Engineer: One glutamate on this target, a HigA family addiction module antidote protein, hydrogen-bonds to a stretch of our minibinder's backbone.

The target: MTLSILPPVHPGEILREEYLVPLNMSAGALAKELNVPRTRIERLAKEYTSLTPDTALRLAKFFRTTPEFWMNMQASYDLKTEAAAIKDELAEIHELEAA

The starting binder: MSEEEKGILGLREYGLKAFFKEPRIREAIVDALMAEVEGYIAEGRIEEARRLLEQIIELLEEVKKEEEQ

Computed backbone of the complex, before any changes:
Amino acid sequence: MTLSILPPVHPGEILREEYLVPLNMSAGALAKELNVPRTRIERLAKEYTSLTPDTALRLAKFFRTTPEFWMNMQASYDLKTEAAAIKDELAEIHELEAA
Amino acid sequence: MSEEEKGILGLREYGLKAFFKEPRIREAIVDALMAEVEGYIAEGRIEEARRLLEQIIELLEEVKKEEEQ
Repeated sequence: MTLSILPPVHPGEILREEYLVPLNMSAGALAKELNVPRTRIERLAKEYTSLTPDTALRLAKFFRTTPEFWMNMQASYDLKTEAAAIKDELAEIHELEAA
Repeated sequence: MSEEEKGILGLREYGLKAFFKEPRIREAIVDALMAEVEGYIAEGRIEEARRLLEQIIELLEEVKKEEEQ
């Protein structure tokens, strides 16, 4: 398996760089639109927390994306991060032999 | 409009500025959209998969065109 050489991208970075910044929208303003606590969006945008399905559904509704767009980004980030963290353990697992 | 067009249309309507400038962000977005295509295929939704894939290719062609200018 060959991992991307680029650092993994947290969904919070996408939220900031493709939505909040171009729209000149604060995390607090978005939280009001989504009817969630301000700190949920602030922590996500700062990359302190994972994007949950509840937040993905709200973002999808407001920004007119699919919720899968957001959840797939989170899954990719988690996989890339974990693959780096357990690289040596994975190297010790032997492939199943084909018949 | 279909949910597939909603995904791409939302991105094009509100953002994509970093997409055209930042390879890391572009890769992450393309990866997420490609995973969506795979989901459509797994569910037998072939036309939705084809349409989304075509839109991804169009975006990447736009990136290439801008880099040549």

Analyst: That is target E18, which lies near a nonpolar patch including Y19, F69 and M73. All structures and binding effects here are computed and would take experiments to confirm. Each round mutates the baseline, the best binder so far.

Engineer: Briefly, what does G7N do to binding?

Analyst: Essentially nothing, by prediction, so G7 stays. In helix 1, asparagine rests against target T65 and T66, which glycine only grazes, while binder E36 loses contact with target E68.

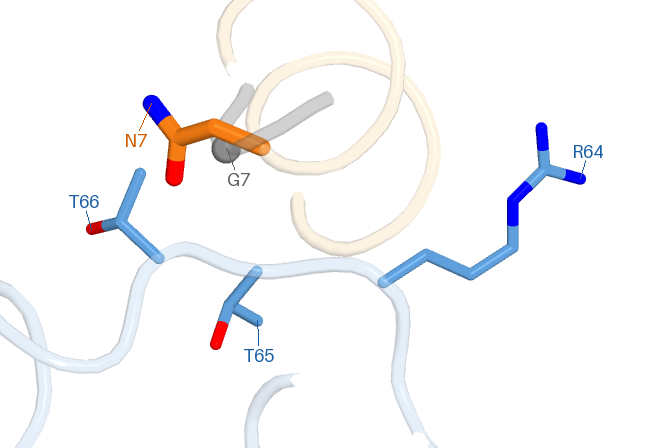
G7N beside target R64, T65 and T66, with the old side chain gray, the new orange and target residues blue. Each close-up shows one of several predicted models, with close polar atoms joined by dashes; some don't hold up in repeat predictions, and the text doesn't count them.

Engineer: Which binds more tightly, Y14H with A32G or the baseline?

Analyst: The baseline, by a wide predicted margin. Binder position 14 trades target Y19, L23 and F63 for P22, and glycine gives up alanine's fit against target F69 and M73. Either loss of nonpolar contact could matter.

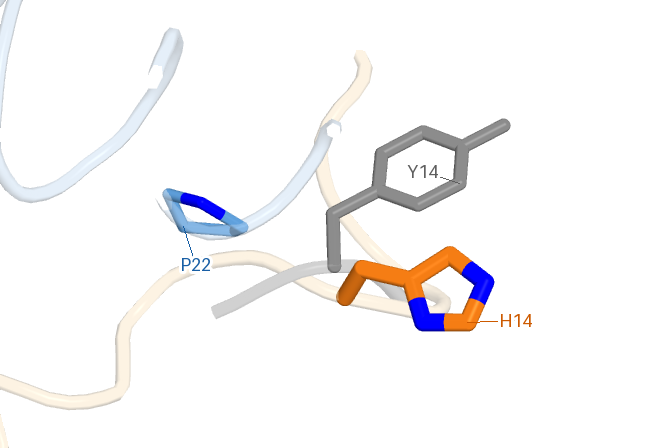
Y14H near target P22, with the old binder overlaid on the new pose.

Engineer: What's the verdict on K6W with A32L?

Analyst: Unfavourable, with far weaker binding expected. Tryptophan, like lysine, only skims the target. Leucine still meets target F69 and M73, but alanine's backbone hydrogen bond to target N72 disappears, perhaps through crowding.

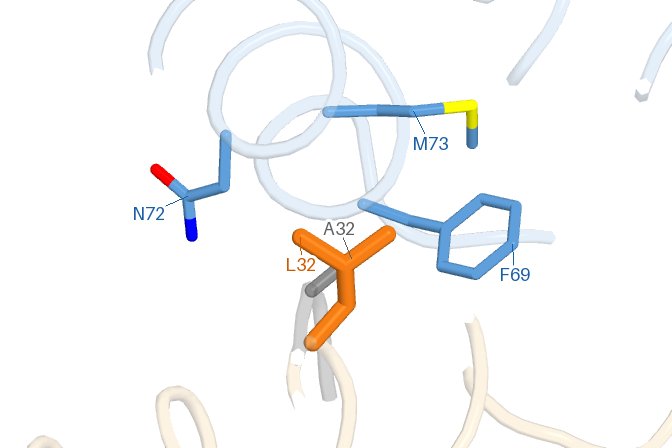
A32L beside target F69, N72 and M73.

Engineer: Does E13K with D31E bind more tightly than the baseline?

Analyst: Yes, it is predicted to, and both carry forward. Binder position 13 loses its salt bridge to target R64. In helix 3, the longer E31 keeps the bridge to target K80 and adds a hydrogen bond to S76. That reach may explain the gain, though neither mutation is isolated.

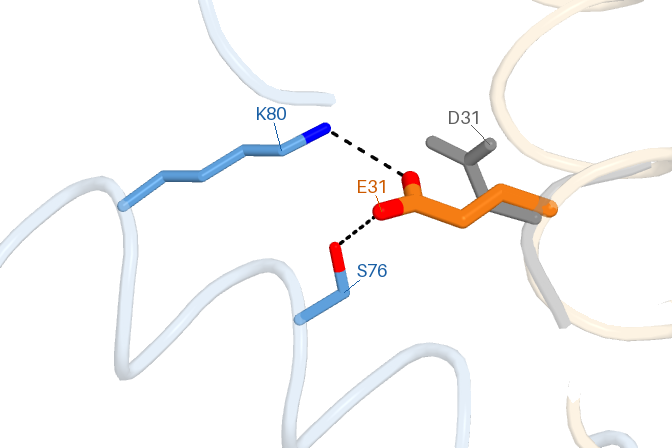
D31E beside target S76 and K80.

Engineer: In short, how does I29Y with E31N affect binding?

Analyst: It severely impairs predicted binding. No reliable pose emerges, so the new contacts are unknown. Tyrosine may be too bulky for binder I29's place against target I14, E18 and F69, and neutral asparagine cannot form E31's salt bridge.

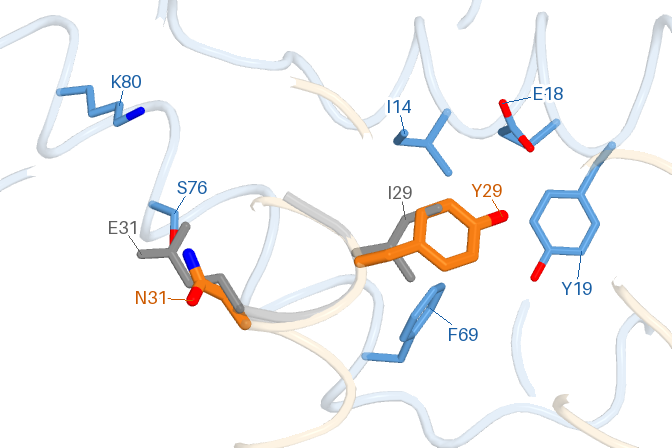
I29Y and E31N with target I14, E18, F69, S76 and K80.

Engineer: Compare K17R plus E31R with the baseline: which holds tighter?

Analyst: The baseline, by far, as modelled. Binder R17 keeps the backbone bond to target E18 and adds contact with P22. R31 abandons target S76 and K80 for the backbone of T2, plausibly repelled by K80's positive charge.

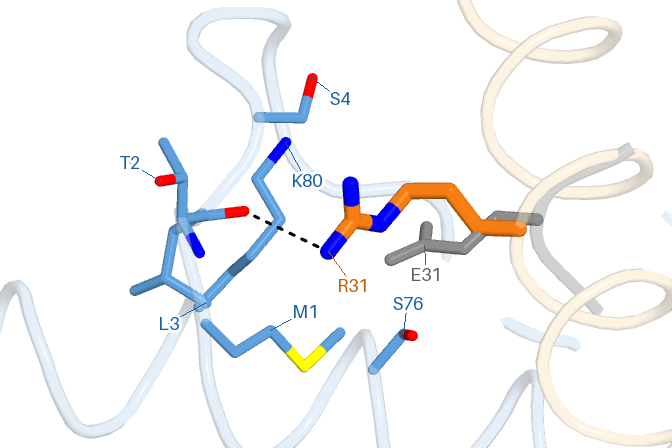
E31R with target T2, S76 and K80.

Engineer: Your verdict on F19H with E31A?

Analyst: Unfavourable: computed binding is much weaker. In helix 2, histidine swaps a backbone bond to target E18 for a side-chain bond and leans on target E17 and E18. Alanine holds neither target S76 nor K80, a possible cause.

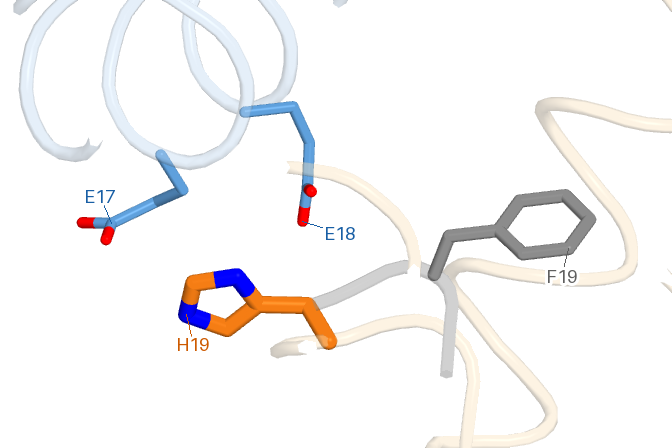
F19H beside target E17 and E18.

Engineer: Is R24A with E31N a tighter binder than the baseline?

Analyst: No, it is predicted to be far weaker. Binder R24, in helix 3, lies along a target loop, bonds to the backbone of P7 and P8, and pairs with target E13. Alanine keeps only contact with P7, while binder N31 loses target S76 and K80. Both losses probably hurt.

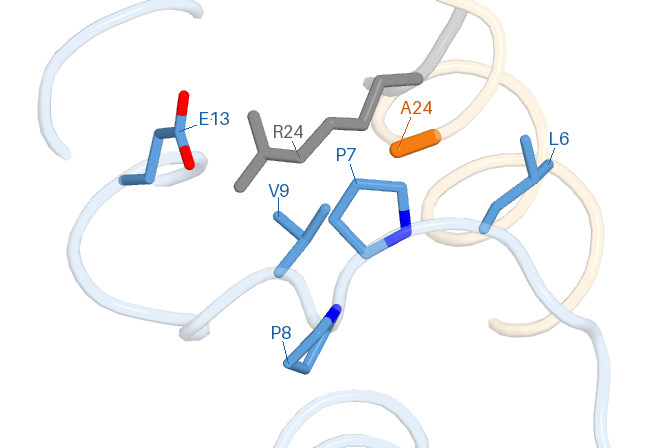
R24A with target L6, P7, P8, V9 and E13.

Engineer: Briefly, F19M and binding?

Analyst: It impairs predicted binding. The backbone bond to target E18 survives, so local contacts don't explain it. Elsewhere, binder I25 leaves target E13, and binder E36 sits near the like-charged target E68.

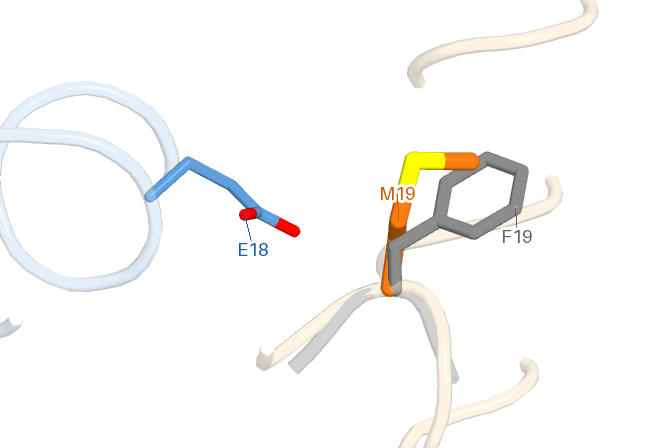
F19M beside target E18.

Engineer: Between A18N with R24I and the baseline, which binds better?

Analyst: The baseline is expected to bind far better. Asparagine hydrogen-bonds to target E17 and E18, which alanine hardly reaches. But isoleucine loses arginine's loop bonds and salt bridge, which may outweigh those additions.

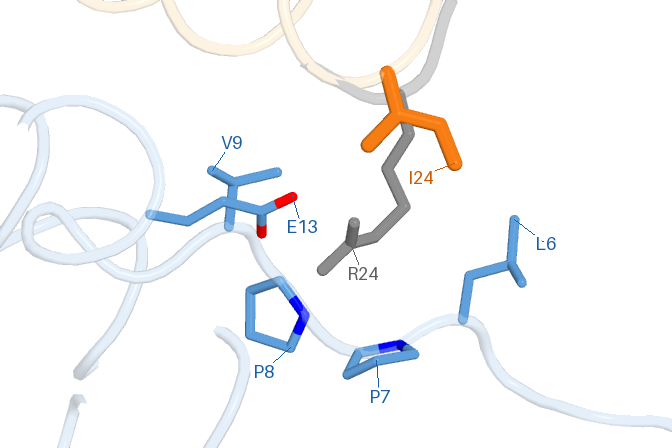
R24I with target L6, P7, P8, V9 and E13.

Engineer: How do you judge Y14K with G15Q?

Analyst: Unfavourably: modelled binding drops sharply. Lysine loses tyrosine's contact with target L23, the loop glutamine merely brushes target E18 and P22, and the binder shifts. A charge may suit that nonpolar spot poorly.

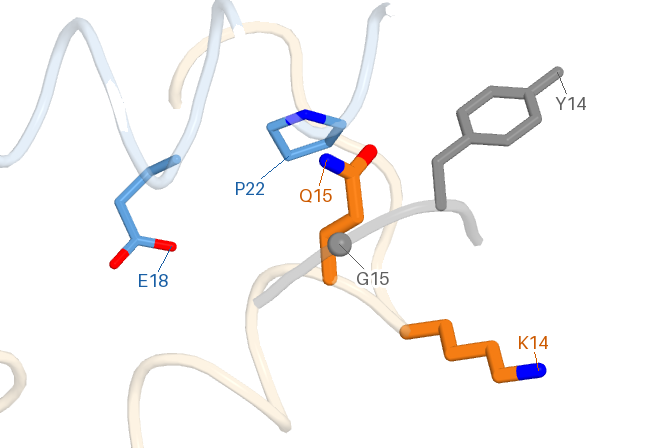
Y14K and G15Q near target E18 and P22, with the old binder overlaid on the new pose.

Engineer: Does G7N with G10S tighten binding?

Analyst: Yes, in the prediction, and both join the baseline. Binder N7 trades glycine's backbone bond to target R64 for hydrogen bonds to T66 and contact with T65 and F69. Binder S10 bonds to target Y19 and the F63 backbone, where glycine offers little. G7N alone is neutral on the earlier baseline, which suggests that serine or the pairing matters.

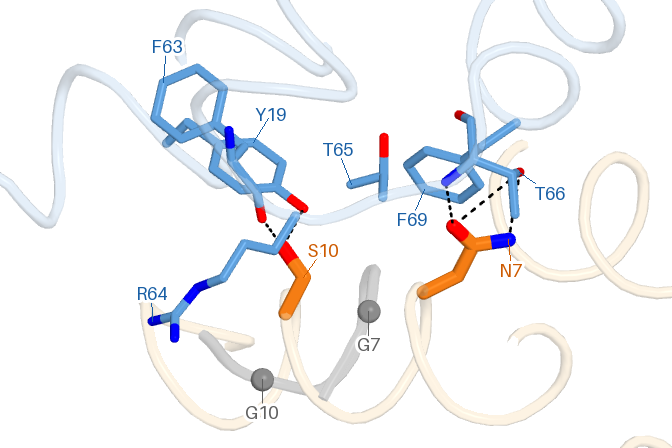
G7N and G10S with target Y19, F63, T65, T66 and F69.

Engineer: What does E31F do?

Analyst: It greatly weakens predicted binding. Phenylalanine touches target S76 but loses the hydrogen bond there and the salt bridge to K80. Binder E27 picks up K80, apparently without compensating. This lone mutation supports glutamate's importance here.

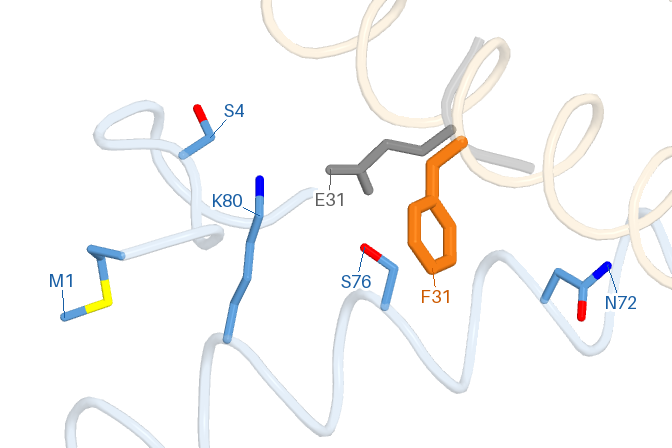
E31F with target N72, S76 and K80.

Engineer: Which is tighter, Y14E with A18I or the baseline?

Analyst: The baseline, by a large computed margin. Neither new residue keeps steady contact, forfeiting tyrosine's hold on target Y19, L23, F63 and R64, and alanine's on target E17. Binder N7 also loses its bonds to target T66, suggesting that helix 1 loosens.

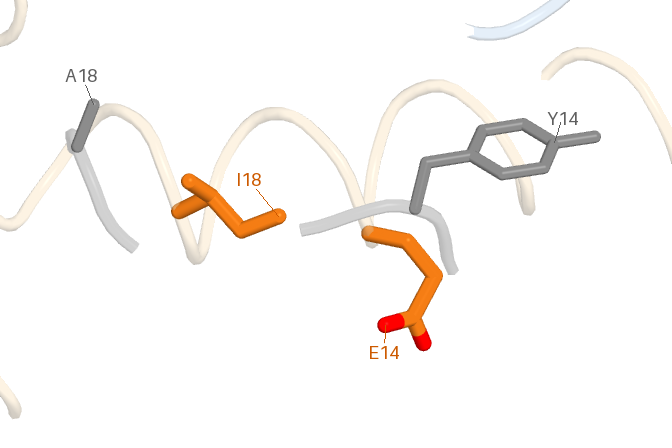
Y14E and A18I, with the old binder overlaid on the new pose.

Engineer: What's the verdict on Y14M?

Analyst: Favourable: predicted binding improves, and M14 is kept. Methionine stays against target Y19 and L23, without tyrosine's contact with F63 or bond to R64. A flexible nonpolar chain may fit better, though the contacts alone don't explain the gain.

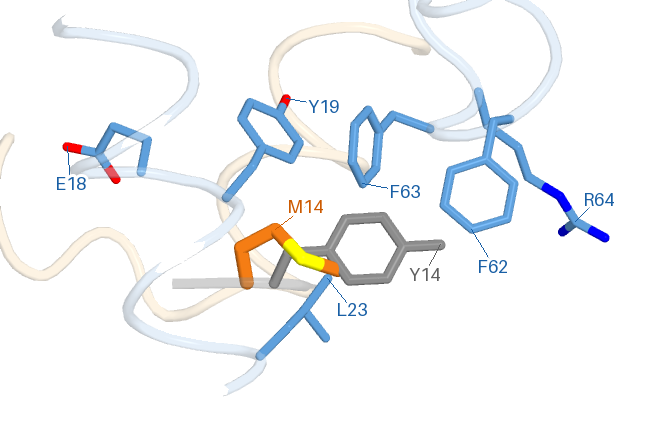
Y14M with target Y19, L23, F63 and R64.

Engineer: Does L11I bind more tightly than the baseline?

Analyst: No, far less tightly, as modelled. In helix 1, leucine nestles against target E18, Y19 and F69. Isoleucine makes no lasting contact, and binder N7 loses its bonds to target T66. Branching nearer the backbone probably spoils the fit.

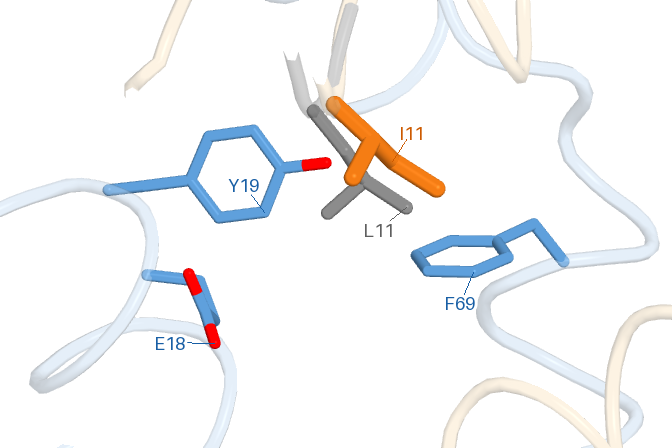
L11I with target E18, Y19 and F69.

Engineer: Which design comes out best?

Analyst: The one carrying G7N, G10S, E13K, Y14M and D31E. It is predicted to bind far better than the start, with a confidently modelled interface.

Its sequence: MSEEEKNILSLRKMGLKAFFKEPRIREAIVEALMAEVEGYIAEGRIEEARRLLEQIIELLEEVKKEEEQ

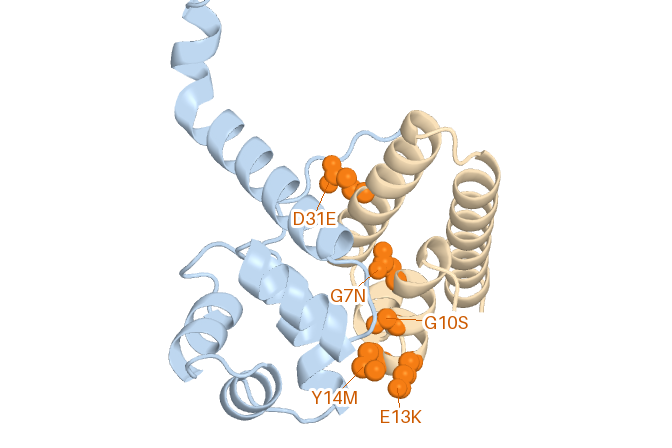
The final complex, with the target pale blue, the binder pale orange and side chains that differ from the start as orange spheres.

Engineer: So what does this target want from a binder?

Analyst: On binder helix 1, the predictions favor small hydrogen-bonding residues, N7 and S10 together, beside nonpolar L11 and M14 covering target Y19. Helix 2 offers its backbone to target E18, with phenylalanine preferred to methionine at binder position 19. On helix 3, they favor R24 for the target's loop and E13, E31 for target S76 and K80, and nonpolar I29 and compact A32 against target F69.

They argue against isoleucine at binder position 11 and phenylalanine at 31. With less certainty, because the mutations come in pairs, they also disfavor histidine or charged residues at 14, removing R24, neutral or positive residues at 31, enlarging I29 and resizing A32.